An acidic aspartate, sitting on a short loop just past a run of greasy helix residues, is the most distinctive residue of this site on the flagellar protein FliT from Neptuniibacter. The binder is an antibody Fv. All structures here are models, and computation alone decides whether a change strengthens, weakens or maintains binding.

The FliT sequence, possibly one domain of the protein: MSVLIDSAKQALAQSQAMYNAAKSNDWESVQEIQVSHSQLVSQLVIADVSPELSTELRPLLEQIRVLNSKTEALAETVKKGLIQEQKNLDKANKMQNALDAFK

The starting Fv: VH: QVQLVQSGAEVKKPGASVKVSCKASGYRFIAHDINWVRQAPGQGLEWMGWIFPANGETNYAQKVQGRVTMTADTSTSTAYMDLRSLRSDDTAVYYCARLLFPLFTLTQIRLDVWGQGTTVTVSS VL: DIVMTQTPLSLSVTPGQPASISCKSSQSLLNVLGINLLYWYLQKPGQPPQLLIYEASNRYSGVPDRFSGSGSGTDFTLKISRVEAEDVGIYYCMQIKNQKYTFGQGTKVEIK

Here is the predicted structure of the unmutated complex.
């Protein structure tokens, strides 16, 4: 099994963990996971891979994309609610960092 | 507003070293590569390497391998490029630039924001 | 390393006339998702490079629609439908595949 396939499976697990954390309103965990996740996924997308390996990688990357989009949608919903509340400024700042990383 | 601001011009003698800084603002510094690109007078652009600030991972161009060290200080959101054993052909403008990688599309990857450049002159 | 070859290296263009720049890579720039990791920059005199086109054909924010990119794999083209005075400078293609970036030699565009 290719190192790249193992990396893609790890990135998929990270996307699932971020989505689960986002559902539990645990944006600190989302932020922590996101850093290593971003590096891992960017390396997969930029890598020079054979057509055969690309065929295996593409479905994993599509699942990652779907999960990351769901996490981003949750972040946008929470961000709108927190804009009106100064008491949650620290959480709003952490949410904004996560949103910026997805863009 | 995303911004990269570099340190000022430097004049050095052959054999010395130079350390150029690149201070980032307006985005999550630790989550995106910082690339270094230089341009000798009248010449084209030459990529030198990148650093991923969160963990300090680097990748250097072969031409400068062994003479360059790239670092990042996450507490100040500042990247550094240290070039040692300077030669006259290291005279150049040195740029830092951010690689943007959108996670929700996995596309639209781009080296979009550049610092203003730092002129390094190596002369005897 | 992936070698990027631009042609021509110099263009002298009458204002209002089209210009075309070719960039050829020594290897395919398609990634695992079928995206071309090819970029076009304009460097105006005394300025840092500015992004014009990303991923072969997408105009960056604020770039006029007279600029267009095309091509795939190893052969890429930047076109300017009507060259204006502010378009003078040096145009570079760049690739980011395999985490090692390379630029073409540059194409100098002048008004004449």
């Amino acid at each position: 099994m290719s190192v790249l396939i193992d990396s893609a499976k790890q990135a998929l697990a990270q996307s699932q963990a971020m989505y689960n954390a986002a559902k539990s309103n645990d944006w600190e965990s989302v932020q922590e996971i996101q850093v290593s996740h971003s590096q891992l996924v960017s390396q997969l997308v930029i890598a020079d891979v054979s057509p055969e390996l690309s065929t295996e990688l593409r479905p994993l990357l599509e699942q990652i994309r779907v999960l990351n989009s769901k996490t981003e949608a949750l972040a946008e919903t929470v961000k709108k609610g927190l804009i009106q509340e100064q008491k949650n400024l620290d959480k709003a700042n952490k949410m904004q960092n996560a949103l910026d990383a997805f863009k | 507003q995303v911004q990269l601001v570099q340190s000022g011009a430097e004049v050095k003698k052959p054999g010395a070293s130079v350390k150029v800084s690149c201070k980032a603002s307006g985005y999550r510094f630790i989550a995106h590569d910082i690339n270094w690109v230089r341009q000798a007078p009248g010449q084209g652009l030459e990529w030198m390497g990148w650093i991923f600030p969160a963990n300090g991972e680097t990748n250097y161009a072969q031409k400068v391998q062994g003479r360059v060290t790239m670092t990042a200080d996450t507490s100040t959101s500042t990247a550094y490029m240290d070039l040692r054993s300077l030669r006259s052909d290291d005279t150049a403008v040195y740029y830092c630039a951010r690689l943007l990688f959108p996670l929700f599309t996995l596309t639209q990857i781009r080296l979009d924001v550049w610092g203003q450049g730092t002129t390094v002159t190596v002369s005897s | 390393d992936i070698v990027m070859t631009q042609t021509p290296l110099s263009l002298s263009v009458t204002p209002g006339q089209p210009a075309s720049i070719s960039c050829k890579s020594s290897q395919s720039l398609l990634n695992v998702l079928g995206i071309n990791l090819l970029y076009w920059y304009l460097q105006k005199p005394g300025q840092p490079p500015q992004l014009l086109i990303y991923e072969a054909s997408n105009r960056y924010s604020g770039v006029p629609d007279r600029f267009s990119g095309s091509g795939s794999g190893t052969d890429f083209t930047l076109k300017i439908s009507r060259v204006e005075a502010e378009d003078v400078g040096i145009y570079y293609c760049m690739q980011i595949k395999n985490q090692k970036y390379t630029f073409g030699q540059g194409t100098k565009v002048e008004i004449k």

Numbering is sequential along each chain. Binder residues carry VH or VL, and unlabelled residues are FliT's.

The first mutant is VL K97L, in CDR-L3, where the lysine lies against that aspartate, Asp48, and forms a salt bridge. Predicted affinity increases, making this the current lead. Leucine still rests on Asp48, which gains a hydrogen bond from VL Gln27. An exposed salt bridge often barely repays its desolvation, which may be why this one is expendable.

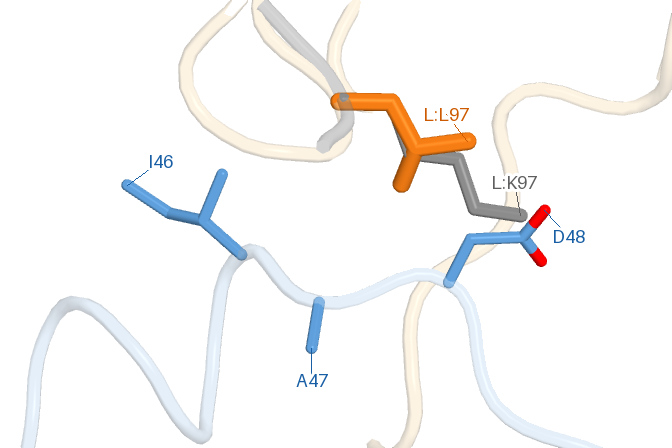
VL K97L beside Ile46, Ala47 and Asp48, with the old side chain gray, the new one orange and FliT residues blue. Dashes in these pictures mark polar contacts in a single prediction; a bond that most other predictions lack is treated as absent in the text.

VH P102D+F104S alters CDR-H3. The proline has no steady contact, while the phenylalanine leans on Glu72 and bonds to Ser69 through its backbone. Computed binding goes up, and both substitutions carry forward. Serine keeps the backbone bond and adds a hydrogen bond to Glu72, though VH Asn55 lets go of Gln39. A hydroxyl plausibly suits a carboxylate better than a ring does, but VH Asp102, despite lacking steady contacts, could contribute by reshaping the loop.

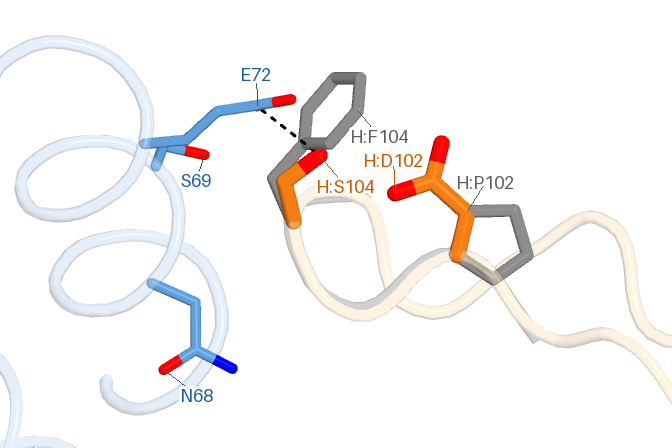
VH P102D+F104S near Asn68, Ser69 and Glu72.

In VH E57D+Q108A+R110G, the CDR-H2 glutamate only grazes Gln39 and Gln43, and the CDR-H3 residues make no lasting contact. The result is a predicted gain, so this becomes the current lead. VH Asp57 hydrogen-bonds to Gln39, VH Asn55 recovers its own bond there, and nearby packing rearranges. The shorter acid may meet the amide more neatly, although its share cannot be separated from the other substitutions.

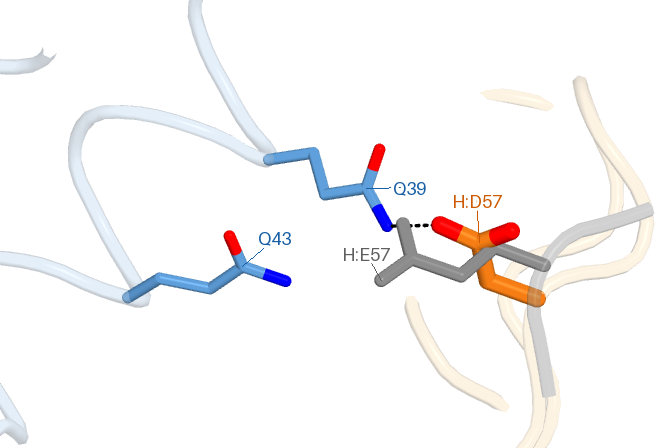
VH E57D with Gln39 and Gln43.

VH F101N replaces a CDR-H3 ring that covers Val41, Ser42 and Val45. Computed binding goes down. Asparagine hydrogen-bonds to Ser42 but leaves the valines, and VH Leu103 slips off His37. The polar bond apparently cannot pay for the lost hydrophobic cover.

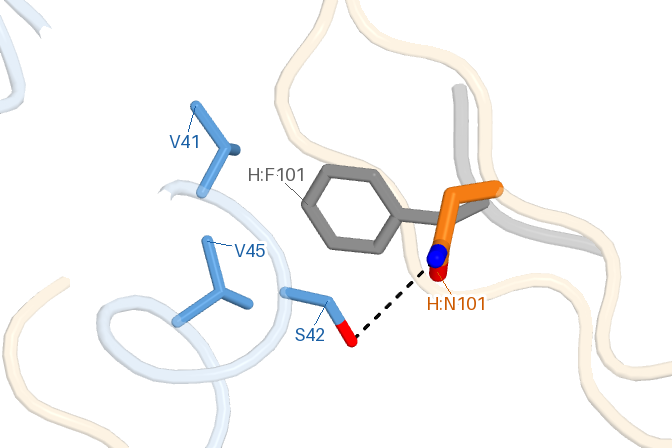
VH F101N facing Val41, Ser42 and Val45.

VH D57T+S104T+L106V changes the aspartate bonded to Gln39, the serine bonded to Ser69 and Glu72, and a leucine lying on Val45, Leu61 and Arg65. It is inferior by the score. VH Thr57 scarcely reaches Gln39, and VH Thr104 keeps the Glu72 bond but loses the backbone bond to Ser69. VH Val106 touches Val41 and Arg65, missing Val45 and Leu61. Any of these losses could be responsible.

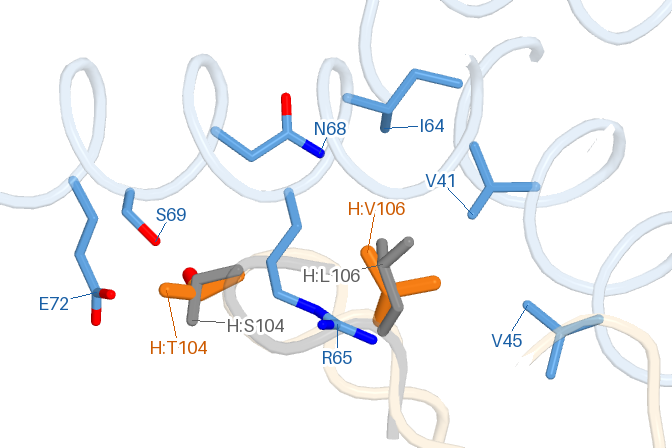
VH S104T+L106V among Val41, Val45, Arg65, Ser69 and Glu72.

VH L106W + VL N31Q + VL L33Y takes on the same leucine and two CDR-L1 residues, an asparagine bonded to the Val45 backbone and a leucine against Leu61. Predicted affinity decreases sharply. The pose shifts, tryptophan and glutamine find no steady partners, and tyrosine only brushes Arg65. Hydrogen bonds to Ser38 and Gln39 disappear too. The larger side chains probably overfill the original interface.

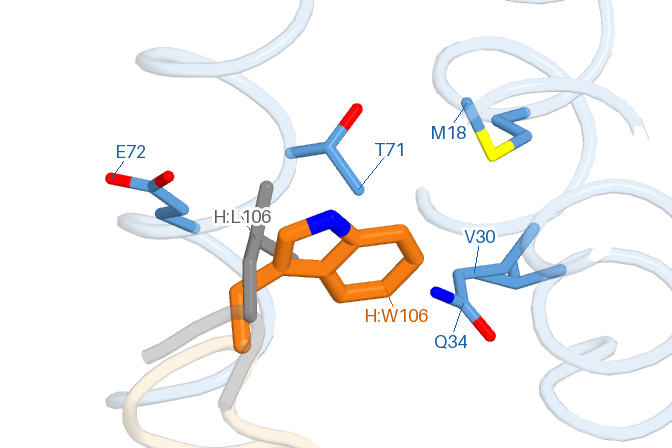
VH L106W, with the old binder laid onto the new pose, shown with Met18, Val30, Gln34, Thr71 and Glu72.

With VH H32Y + VH A54G + VL Y101L, only the alanine starts in contact, lightly, with Val35. Computed binding is essentially unchanged, and the current lead stays. Glycine still skims Val35, the other two remain unengaged, and VH Leu103 picks up Gln34. These positions seem peripheral.

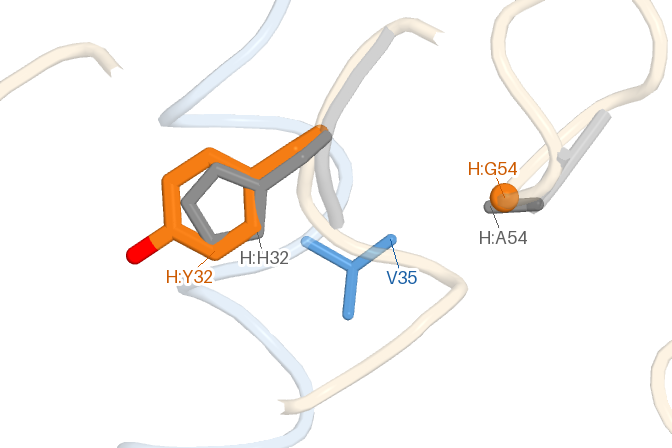
VH H32Y+A54G, with Val35 drawn.

VH W50Q removes a tryptophan that just reaches Gln43. The score stays about level, and the substitution is not kept. Glutamine makes no stable contact, suggesting that the big ring adds little directly.

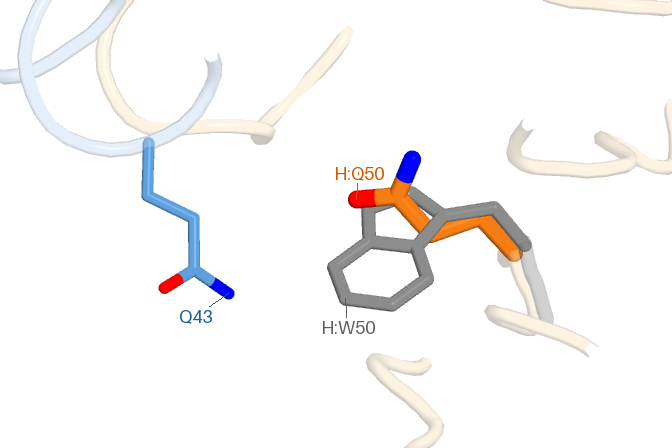
VH W50Q and Gln43.

VH F52R + VL N31Y + VL N98D swaps a ring lying on Val35 and Gln39, the asparagine at Val45, and an asparagine that bonds to the Ile46 and Asp48 backbones. This brings a large predicted loss. Tyrosine makes extensive contact from Leu44 to Ala47, but arginine abandons Val35, and bonds from VH Ala31 to Ser38 and VH Asn55 to Gln39 break. VL Asp98 loses the Asp48 backbone bond and puts acid beside acid. These costs likely outweigh anything the tyrosine adds.

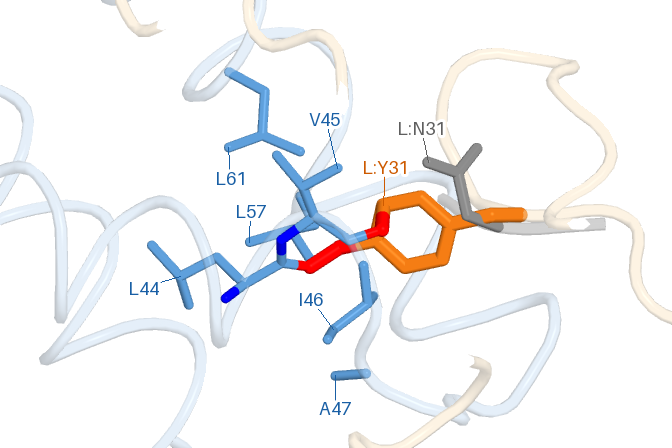
VL N31Y alongside Leu44, Val45, Ile46 and Ala47.

VH R28N+S104F replaces a CDR-H1 arginine, which rests on Gln31 and bonds to its backbone, along with the serine at Ser69 and Glu72. The pair is predicted to diminish binding. Asparagine merely grazes Val35, while the restored phenylalanine contacts Asn68 and Glu72 without the serine's hydrogen bonds. Losing polar anchors at both positions is a reasonable explanation.

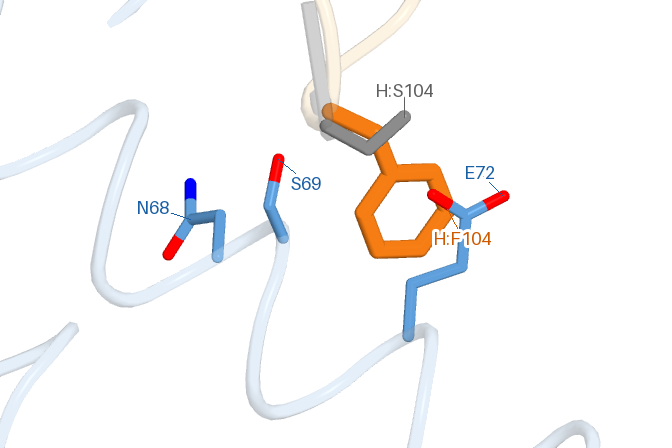
VH S104F by Asn68, Ser69 and Glu72.

VH L103G + VH S104T + VL L97V alters a leucine nestled against His37, Ser38 and Val41, the same serine, and the leucine on Asp48. Predicted affinity falls. Glycine retains only a backbone bond to Asn68, threonine touches Glu72 without hydrogen bonding, and valine stays on Asp48. VH Ala31 also loses its Ser38 bond. The gap left by VH Leu103 is a likely contributor, though it is not tested alone.

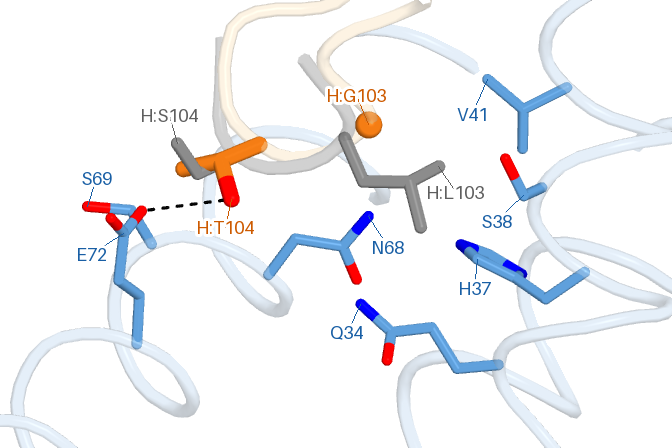
VH L103G+S104T with His37, Ser38, Val41, Asn68, Ser69 and Glu72.

VH I30L exchanges the isoleucine resting on Val35 for its isomer. Computed binding holds about steady, leaving the current lead in place. Leucine touches Val35 more lightly, so a snug fit here seems optional.

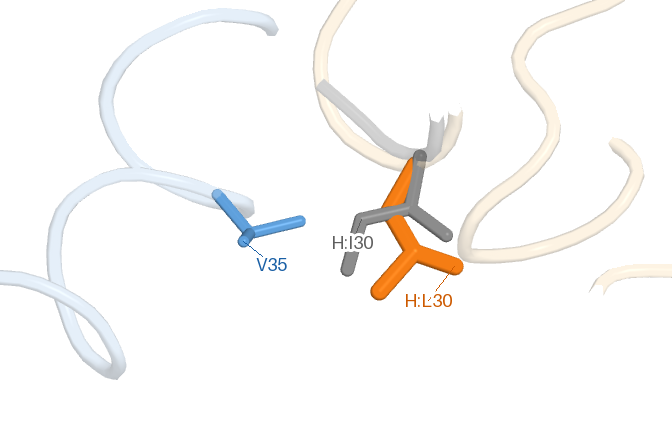
VH I30L next to Val35.

VL N31S shortens the asparagine bonded to the Val45 backbone. It is comparable by the score and is not adopted. Serine loses the bond, but VL Leu33 now contacts Val45, perhaps compensating.

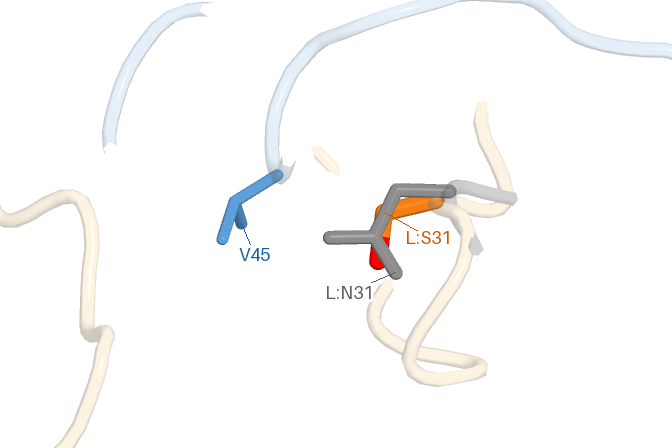
VL N31S next to Val45.

VH I30L+F101L+L106K changes the isoleucine on Val35, the ring over Val41, Ser42 and Val45, and the leucine spanning Val45, Leu61 and Arg65. Computed binding drops steeply. No reliable pose emerges, so contacts cannot explain it. Since VH I30L is neutral alone, suspicion falls on the smaller VH Leu101 and on burying a lysine near Arg65.

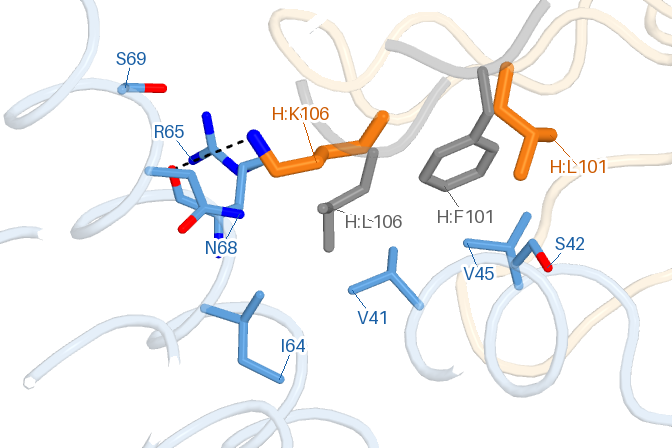
VH F101L+L106K with Val41, Ser42, Val45, Ile64 and Arg65.

VH F101Y + VH L106I + VL L33F makes conservative swaps at that ring and leucine, and at the VL leucine on Leu61. The mutant is far inferior by the score. Tyrosine keeps the ring's contacts, isoleucine trades Leu61 for Val41 and Ile64, and phenylalanine spreads across Arg58, Leu61, Glu62 and Arg65, while VL Val32 leaves Val49. The contacts do not account for so large a drop, though crowding is possible.

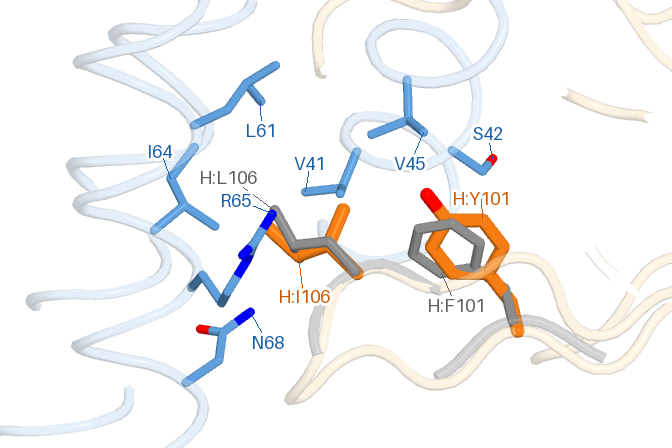
VH F101Y+L106I around Val41, Ser42, Val45, Leu61, Ile64 and Arg65.

VH F52D + VH T105W + VL L97Y replaces the ring on Val35 and Gln39, a threonine grazing Arg65, and the leucine on Asp48. Predicted affinity decreases greatly. Tyrosine gains a hydrogen bond to Asp48 and tryptophan hardly engages, while aspartate leaves Val35. Packing on Gln31 and bonds to Ser38 and Gln39 weaken or vanish, just as in the mutant containing VH F52R. This hints that the ring supports the neighbouring VH contacts.

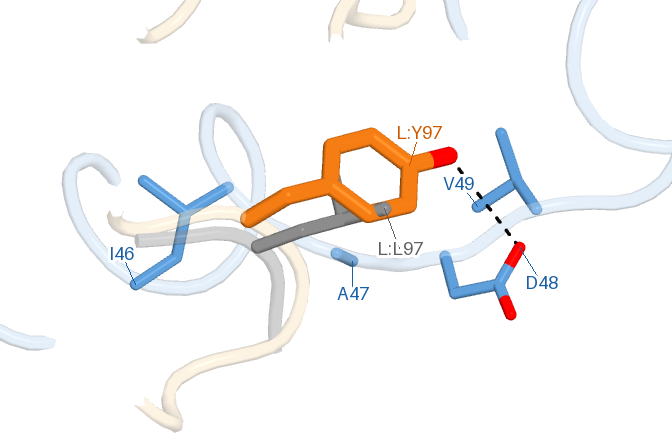
VL L97Y beside Ile46, Ala47, Asp48 and Val49.

The best design overall combines VH E57D+P102D+F104S+Q108A+R110G with VL K97L. Its predicted binding is far better than the start's, and its interface is modelled confidently.

The final Fv: VH: QVQLVQSGAEVKKPGASVKVSCKASGYRFIAHDINWVRQAPGQGLEWMGWIFPANGDTNYAQKVQGRVTMTADTSTSTAYMDLRSLRSDDTAVYYCARLLFDLSTLTAIGLDVWGQGTTVTVSS VL: DIVMTQTPLSLSVTPGQPASISCKSSQSLLNVLGINLLYWYLQKPGQPPQLLIYEASNRYSGVPDRFSGSGSGTDFTLKISRVEAEDVGIYYCMQILNQKYTFGQGTKVEIK

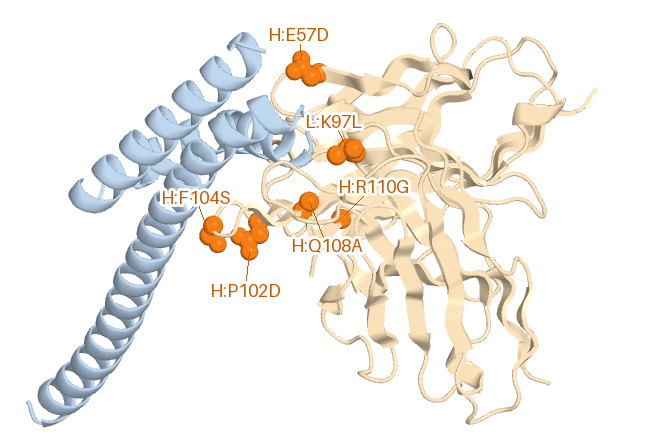
The whole final complex, with FliT pale blue, the Fv pale orange and side chains that differ from the start as orange spheres.

The predictions favor a closely fitted hydrophobic centre: VH Phe101 over Val41 and Val45, VH Leu103 against His37 and Val41, and VH Leu106 and VL Leu33 on Leu61. VL Val32, Leu37 and Ile96, never varied, extend that cover toward Val49 and Ile46. Around it, they favor VH Phe52 on Val35, VH Arg28 reaching Gln31, and short polar groups, with VH Asn55 and Asp57 at Gln39 and VH Ser104 at Glu72. At Asp48, VL Leu97 is preferred to lysine, with VL Gln27 and Asn98 supplying hydrogen bonds. VH Asp102 sits near the like-charged Glu72, so its own value is uncertain.

The clearest thing to avoid is trading the VH Phe101 ring for a small polar group. On evidence from combined substitutions, the predictions also disfavor charge at VH 52 or 106, extra bulk at VH 106 or VL 33, and stripping the side chain from VH 103.